Designing a minibinder against a DUF3558 protein

The target is a DUF3558 domain-containing protein from Betaproteobacteria, and the sequence used here may be just one domain of it. Its site consists mainly of helical surface, together with nearby strands and loops.

Target sequence: MNRFSLFLTAAFAAAPCAVLAQNDPCEILKIEEVNTLTAGNANKARANTTKAGLECSFLDAKQNAVLTVEIRGAKLPKAELDIEAENLQKIYRTSVKPVEIGDGGFWLTSKYELFFRKNKNIVRVVMNSNSDPKTIQARTESVGRLVETRLK

Starting binder, 67 residues: SEEELKYELYYRYLLRYLEDVKNGKNFPREEYYNEEEFEELIDDLGGLTDEEVEEIMSFHREVQAAQ

Backbone model:
């Protein structure tokens, strides 16, 4: 009569072949590379799972983000970045500049954010180092190009 | 659908805008909305439920009071 607690769920002996590789920005970028590209002093990487995807914040000793990278799965085949750019331009009263990274992207001018698509990935890159505004776009794009070459 | 994603992104980015204003980060204060301007933005975007609009307007008022 005591059948309700008698069996143990068997441990899986092998990983399922259906487990899809997911692009984790904390694994794609190393702290040394982040510090070179941002001229920052990050000493830890903090992973965060958001509703949309995976985020990595590279933090300095004071817990301030030096760089944040988010990678999410695209929900639409073509139009998703255009929708995102339209929304952000309206909400922040700003413009976007097209960028040639991956399958296409944009720079959100007054927020200093890079967005791009590669295959089914949408990537957001934000450099929070308060660096020179004359170079922040180019340096953020350099991070974006590195991430783009390493997406699965 | 595309339209559903559009409204999900509106809500997400409206909340983010309000957090950015609350924290005073990364854009000029002249780009902030007063209450009338923010209400006009929400009306122009459309697609939010009455409950979502009330939540967003309530948060905007809270952020403005903290300024």
């Amino acid at each position: 009569m005591n059948r309700f607690s008698l069996f143990l769920t068997a441990a899986f002996a092998a990983a399922p072949c259906a487990v899809l590789a997911q692009n984790d920005p904390c694994e794609i970028l190393k702290i040394e590379e982040v510090n070179t590209l941002t001229a920052g002093n990050a000493n830890k990487a903090r992973a965060n799972t958001t509703k949309a995807g995976l985020e990595c914040s590279f933090l300095d000793a004071k817990q301030n983000a030096v760089l944040t990278v988010e990678i999410r799965g695209a929900k639409l085949p073509k139009a998703e970045l255009d929708i995102e750019a339209e929304n952000l331009q309206k909400i922040y009263r700003t413009s976007v500049k097209p960028v040639e990274i991956g399958d296409g992207g944009f720079w959100l001018t007054s927020k200093y954010e890079l967005f791009f698509r590669k295959n089914k990935n949408i990537v957001r890159v934000v450099m929070n180092s308060n660096s020179d505004p004359k170079t922040i776009q180019a340096r953020t794009e350099s991070v974006g190009r590195l991430v783009e070459t390493r997406l699965k | 659908s595309e339209e559903e994603l559009k409204y999900e992104l509106y809500y997400r980015y409206l909340l983010r805008y309000l957090e950015d204003v609350k924290n005073g980060k990364n854009f000029p204060r002249e780009e902030y909305y007063n209450e009338e301007e923010f209400e006009e933005l929400i009306d122009d975007l459309g697609g939010l439920t009455d409950e979502e609009v009330e939540e967003i307007m309530s948060f905007h008022r809270e952020v403005q009071a903290a300024q």

All the structures and binding effects that follow come from computation, not experiment. The binder lays its first helix along the target's Ile83, Glu84, Asn87, Leu88, Ile91 and Tyr92, while its following loop and second helix reach toward the target's Lys90 and Arg93. Each round edits the reference, meaning the best design so far, and is judged against it.

Round 1 changes the binder's glutamate 8 to proline, and the predicted affinity declines. Glu8, in the first helix, forms a salt bridge with the target's Lys75, whereas the variant has no reliable bound pose. Proline lacks both the charge and the backbone NH that a helix needs for hydrogen bonding, so either loss could be responsible.

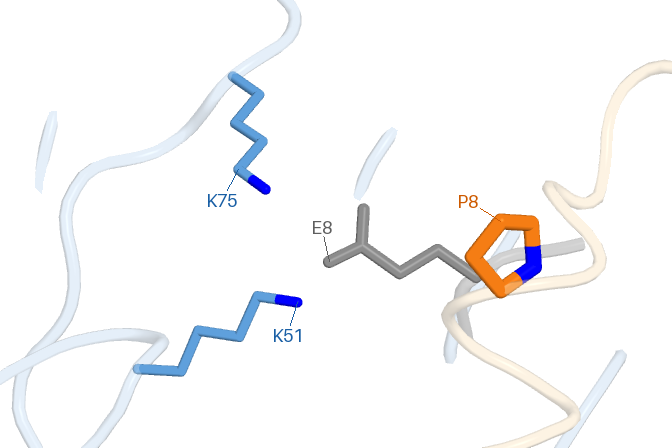
Glutamate 8 to proline, overlaid on the earlier pose near the target's Lys51 and Lys75, with the old side chain gray, the new one orange and target residues blue. These views use one predicted model apiece and draw its polar contacts as dashes; the text counts only contacts that most of the models share.

In round 2, leucine 5 to alanine appears inconsequential for predicted binding. Leu5, early in the first helix, rests against the target's Lys75, Leu76 and Glu80, and the shorter alanine reaches only Leu76. The extra reach seems to add little, so the reference keeps leucine.

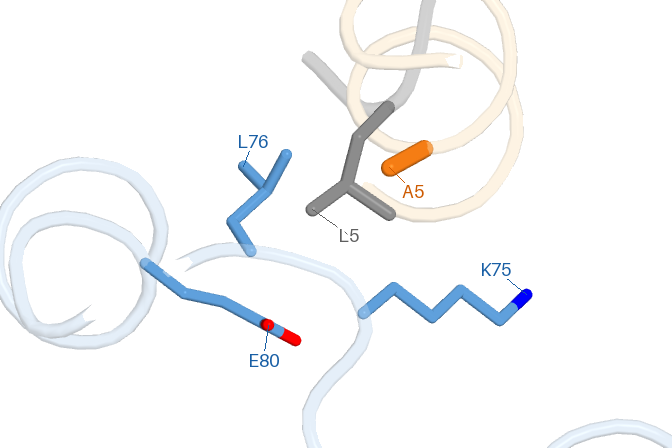
Leucine 5 to alanine, with the target's Lys75, Leu76 and Glu80.

Round 3 combines tyrosine 17 to phenylalanine with aspartate 44 to asparagine. Think of the pair as a downgrade to predicted binding. Tyr17, in the first helix, lies against the target's Ile91 and Tyr92, with a backbone hydrogen bond to the latter. Asp44, in the second helix, only grazes the target's Lys90. The variant cannot be placed with confidence, and we cannot tell whether the missing hydroxyl or the missing charge matters more.

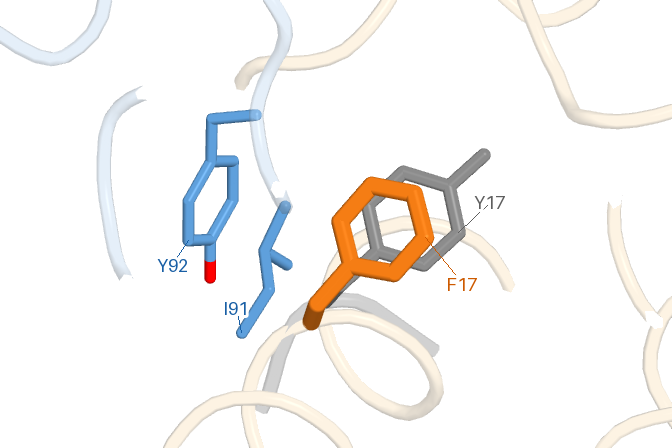
Tyrosine 17 to phenylalanine, with the target's Ile91 and Tyr92.

Round 4 brings arginine 12 to phenylalanine and phenylalanine 27 to tyrosine. Against the target, this variant is predicted to perform worse than the reference, and its pose is uncertain. Arg12, in the first helix, pairs with the target's Glu70 but also sits near the like charges of Arg72 and Arg124. Phe27, in the loop, contacts the target's Tyr92. An aromatic ring at 12 may suit such charged surroundings poorly, though the hydroxyl added at 27 could also be at fault.

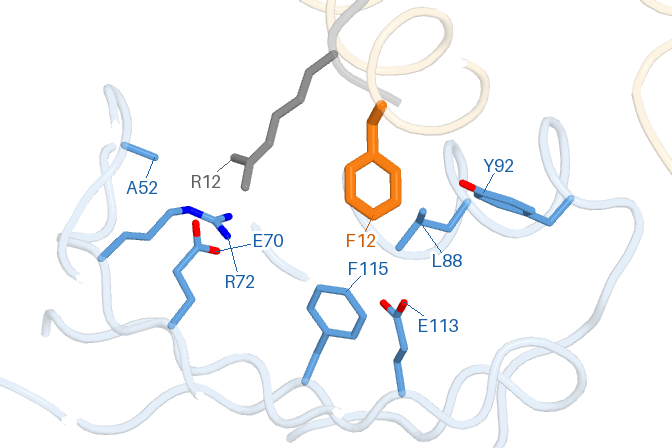
Arginine 12 to phenylalanine, overlaid on the earlier pose near the target's Glu70, Arg72 and Glu113.

For round 5, tyrosine 13 to phenylalanine, the computed affinity declines. From the first helix, Tyr13 hydrogen-bonds to the target's Glu84 and presses against Glu84 and Leu88. The variant yields no dependable pose. Since only a hydroxyl is removed, we can infer that this position benefits from a hydrogen-bonding group.

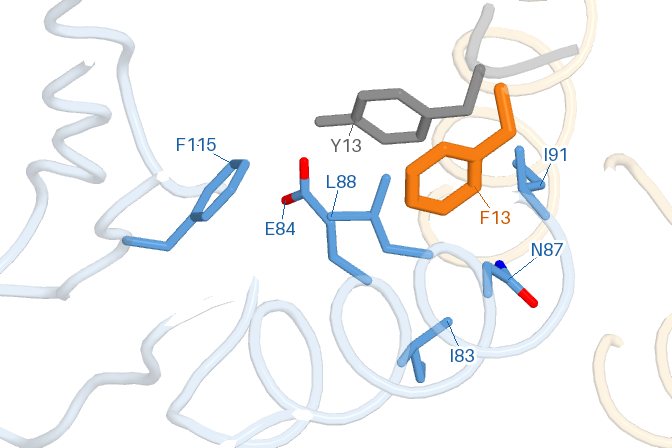
Tyrosine 13 to phenylalanine, with the target's Glu84, Asn87 and Leu88.

In round 6, asparagine 26 to leucine appears beneficial to modelled binding. Asn26, in the loop, merely brushes the target's Ser110 and Lys111, while leucine settles against Tyr92. Covering an aromatic ring with a nonpolar side chain plausibly explains the gain. Leu26 joins the reference.

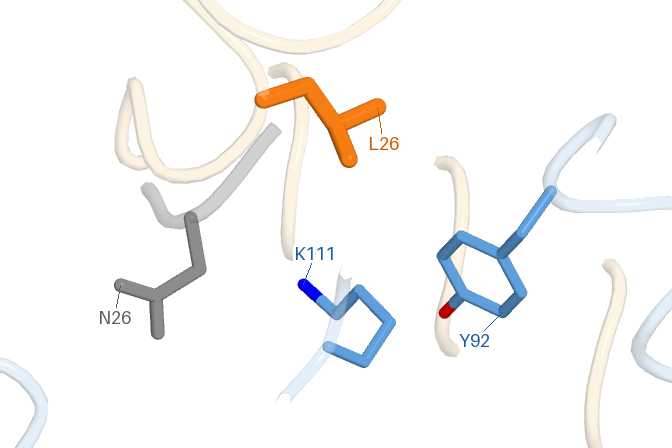
Asparagine 26 to leucine beside the target's Tyr92 and Lys111, with the old binder overlaid on the new pose.

Round 7 changes tyrosine 13 to glutamine. Think of this as a predicted upgrade to binding. The hydrogen bond to the target's Glu84 gives way to one with Asn87, and glutamine nestles against Asn87 and Leu88. The gain comes even though the binder's Tyr17 loses its backbone hydrogen bond to the target's Tyr92. Together with round 5, this suggests that a well-placed polar group matters more here than a ring. Gln13 is carried forward.

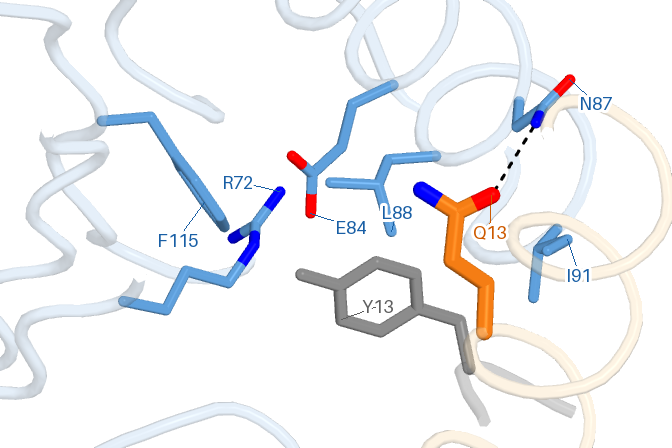
Tyrosine 13 to glutamine, with the target's Glu84, Asn87 and Leu88.

Round 8 pairs glutamate 2 to proline with lysine 6 to glutamine, and the variant is expected to perform worse against the target than the reference. Both lie near the start of the first helix. Glu2 leans on the target's Leu76, which proline scarcely reaches, while Gln6 contacts the target's Ile83 just as Lys6 does. These small contact changes do not identify the cause.

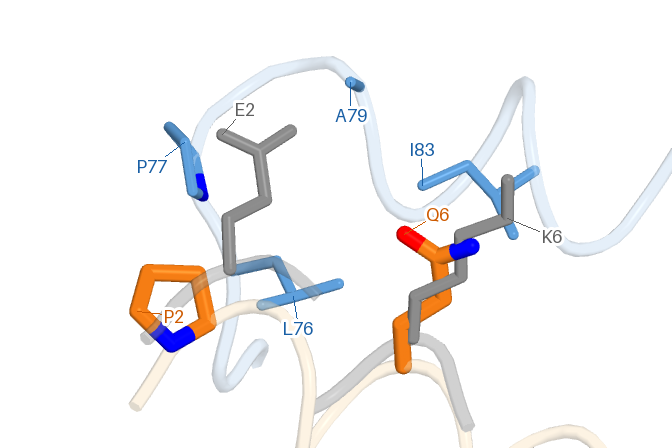
Glutamate 2 to proline and lysine 6 to glutamine, with the target's Leu76, Pro77 and Ile83.

For round 9, leucine 9 to glutamate with proline 28 to isoleucine, the predicted affinity falls sharply. Leu9, in the first helix, sits against the target's Ile83, and Pro28, in the loop, against its Ser110. No convincing pose remains. A carboxylate near the target's Glu80 and Glu84 could be repelled, and removing proline could loosen the loop, but the two effects cannot be separated.

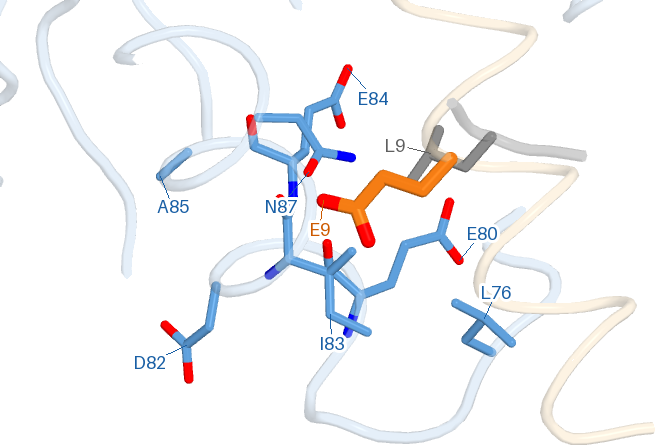
Leucine 9 to glutamate, overlaid on the earlier pose near the target's Glu80, Ile83 and Glu84.

In round 10, glutamate 30 to methionine with glutamate 31 to isoleucine appears beneficial to computed binding. Both are loop edits. Position 30 gives up a hydrogen bond to the target's Ser110 and finds no lasting replacement. Position 31 goes from skimming the target's Arg93 to lying against Tyr92 and Arg93. The binder's Arg16 also switches its salt bridge from the target's Glu113 to Glu70. More nonpolar cover around Tyr92 may help, though neither edit is tested alone. Both enter the reference.

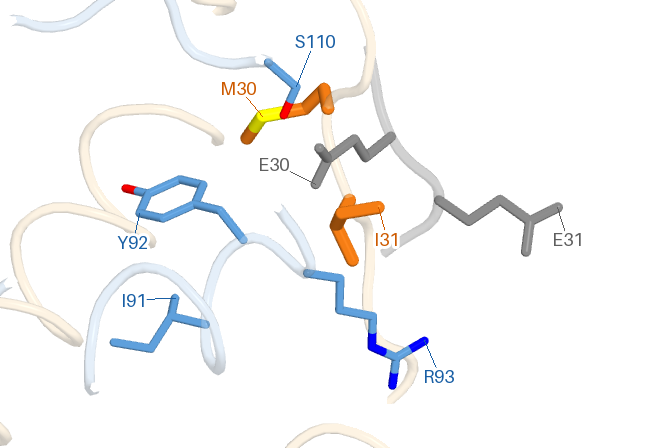
Glutamate 30 to methionine and glutamate 31 to isoleucine, with the target's Tyr92, Arg93 and Ser110.

Round 11 changes arginine 29 to glutamate. Think of it as a neutral edit for predicted binding. Arg29, in the loop, has no persistent target contact, and glutamate only just reaches the target's Ser110. With so little engagement, the charge reversal seems to go unnoticed, and the reference retains arginine.

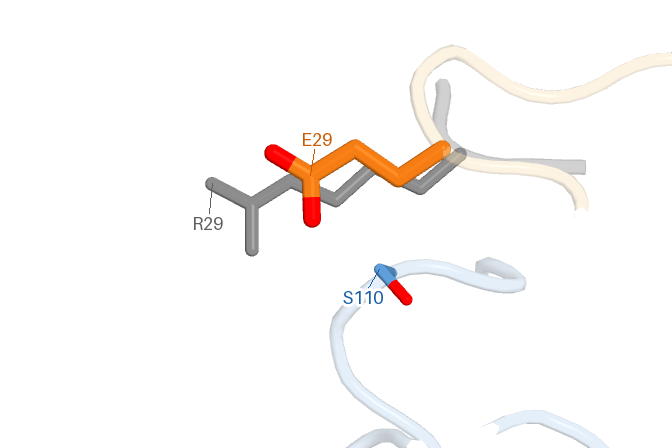
Arginine 29 to glutamate, with the target's Ser110.

In round 12, the phenylalanine 27 to tryptophan variant is predicted to perform on par with the reference. Phe27 now makes only glancing contact with the target's Ser110 and Lys111. The larger ring rests on Lys111, and the binder's Glu2 and Leu5 gain contacts with the target's Ile83 and Glu80, respectively. However, the binder's Asp20 loses its hydrogen bond to the target's Tyr92, and Pro28 leaves Ser110. Gains and losses may cancel, and Phe27 stays.

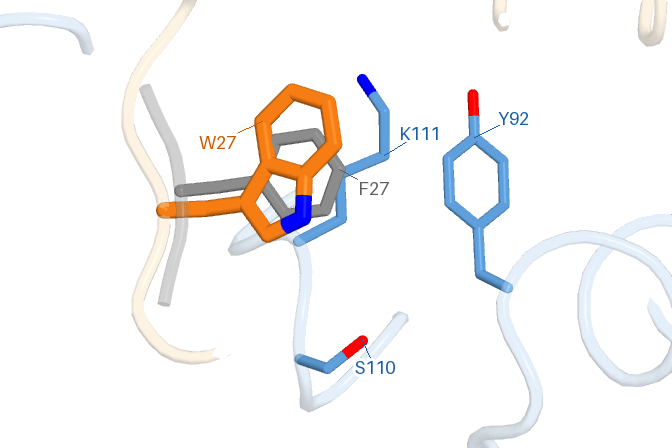
Phenylalanine 27 to tryptophan, with the target's Tyr92, Ser110 and Lys111.

For round 13, tyrosine 10 to leucine with leucine 15 to tyrosine, the modelled affinity improves. Both sit in the first helix. Position 10 contacts the target's Asn87 before and after, and position 15 has no sustained target contact in either form, so the contacts leave the gain unexplained. The reference takes both edits.

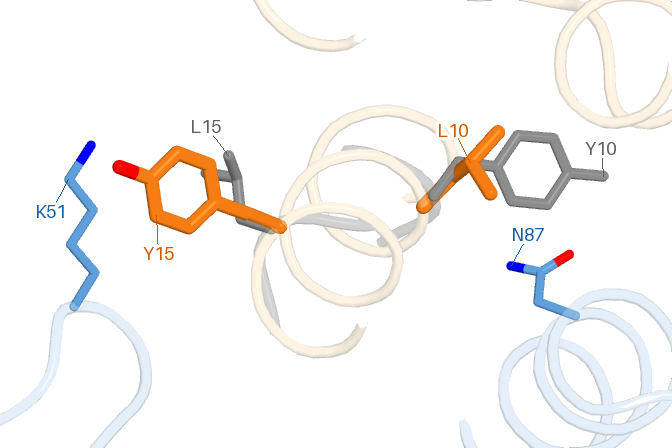
Tyrosine 10 to leucine and leucine 15 to tyrosine, with the target's Lys51 and Asn87.

In round 14, leucine 9 to tyrosine appears strongly detrimental to predicted binding. Leu9 fits against the target's Ile83 and Glu84, but with tyrosine there the binder has no trustworthy pose. The long, rigid side chain is probably too bulky for the space between the helices.

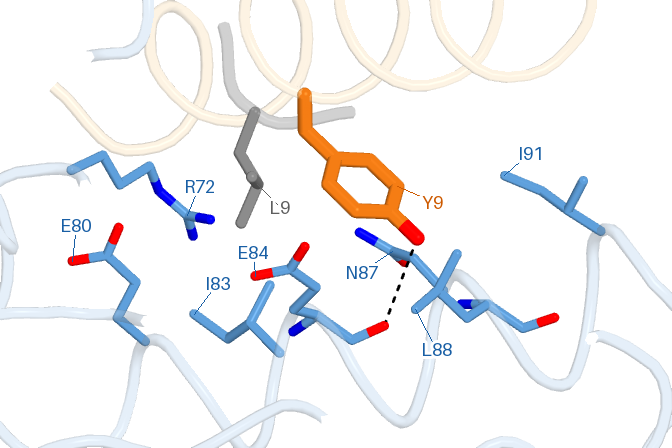
Leucine 9 to tyrosine, with the target's Glu80, Ile83, Glu84 and Asn87.

Round 15 tests glutamate 2 to proline alone. Think of it as neutral for computed binding, so Glu2 remains. Contact with the target's Leu76 again fades, apparently at little cost, and proline is generally easier to accommodate in a helix's first turn than in its middle. This points to the Lys6 edit as the likelier problem in round 8, although the reference has changed since then.

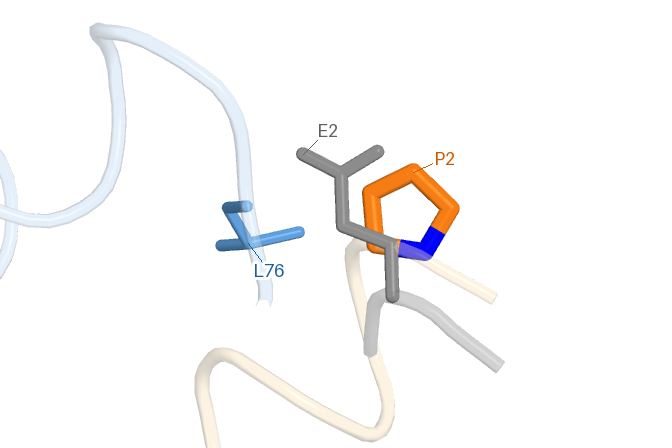
Glutamate 2 to proline, with the target's Leu76.

In round 16, the leucine 9 to threonine variant is expected to perform worse than the reference. Leucine's close fit with the target's Ile83 and Glu84 becomes a faint touch on these residues and Asn87. Elsewhere, the binder's Arg12 gains a salt bridge to the target's Glu84, and Phe27 meets Tyr92, without making up the loss. Threonine is smaller, more polar and less suited to a helix, so the edits at position 9 together suggest a need for a medium-sized nonpolar side chain.

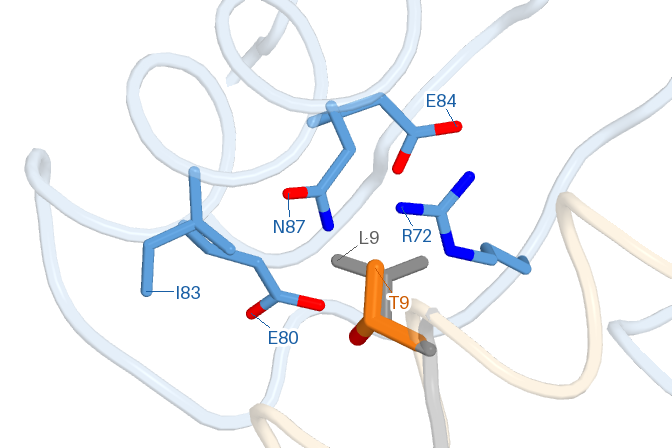
Leucine 9 to threonine, with the target's Ile83, Glu84 and Asn87.

For round 17, tyrosine 17 to glutamate, the predicted affinity drops steeply. Glutamate still touches the target's Tyr92 and hydrogen-bonds to it, but contact with Ile91 disappears and the pose shifts. The binder's Glu2 and Leu5 move toward the target's Ile83, and Leu10 leaves Asn87. A hydrogen bond seems a poor exchange for a ring covering this hydrophobic patch.

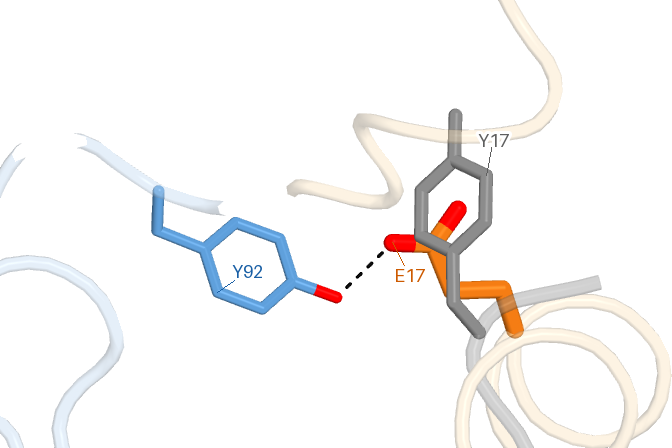
Tyrosine 17 to glutamate beside the target's Tyr92, with the old binder overlaid on the new pose.

Round 18 returns to arginine 29 to glutamate, which now appears beneficial to predicted binding. The residue itself only trades a marginal contact with the target's Ser110 for one with Arg93. Elsewhere, the binder's Tyr17 regains its backbone hydrogen bond to the target's Tyr92, Leu26 rests on Tyr92, and Glu2 meets Pro77. Meanwhile, the binder's Leu9, Phe27 and Pro28 lose contact with the target's Ile83, Lys111 and Tyr112, respectively. The gain may therefore be indirect, and the contrast with round 11 suggests that it depends on the surrounding sequence. Glu29 is kept.

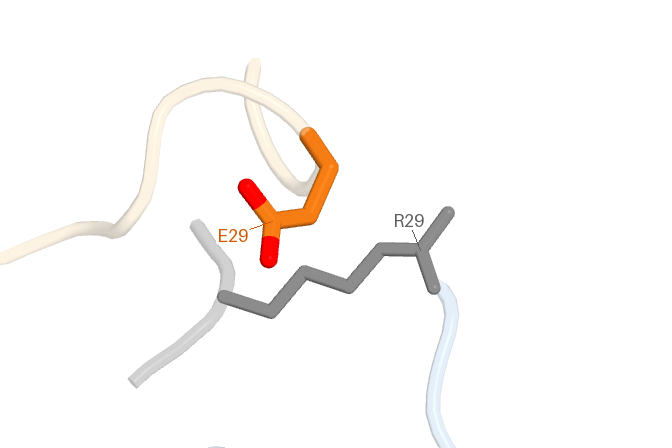
Arginine 29 to glutamate, with the old binder overlaid on the new pose and no target residue near enough to draw.

This last variant is the best overall, with a confidently modelled interface and far better predicted binding than the start. It differs by Leu10, Gln13, Tyr15, Leu26, Glu29, Met30 and Ile31.

Final binder: SEEELKYELLYRQLYRYLEDVKNGKLFPEMIYYNEEEFEELIDDLGGLTDEEVEEIMSFHREVQAAQ

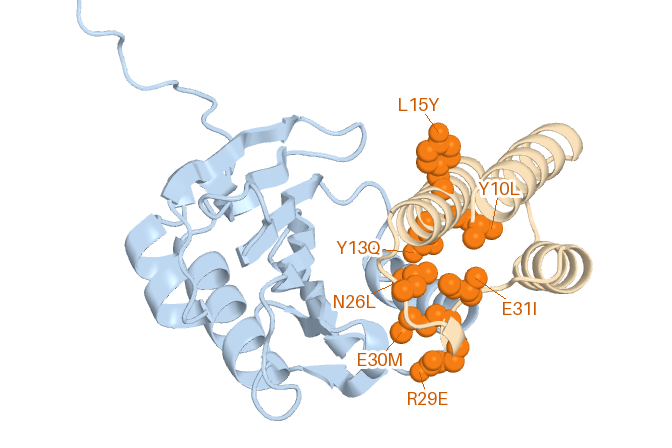
The whole final complex, with the target pale blue, the binder pale orange and side chains that differ from the start as orange spheres.

The predictions favor a binder whose first helix carries leucine at 9 against the target's Glu84, a hydrogen-bonding glutamine at 13 beside Asn87, and tyrosine at 17 over Ile91 and Tyr92. They also favor nonpolar loop residues around the target's Tyr92, most clearly Leu26, with Met30 and Ile31 supported as a pair. In the final model, the binder's Arg16, Asp20, Glu37 and Asp44 form salt bridges with the target's Glu70, Lys111, Arg93 and Lys90, respectively, though none is tested alone. Binder positions 2, 5 and 27 seem more forgiving. The predictions argue against proline at 8, a bulky or small polar residue at 9, phenylalanine at 13 and glutamate at 17.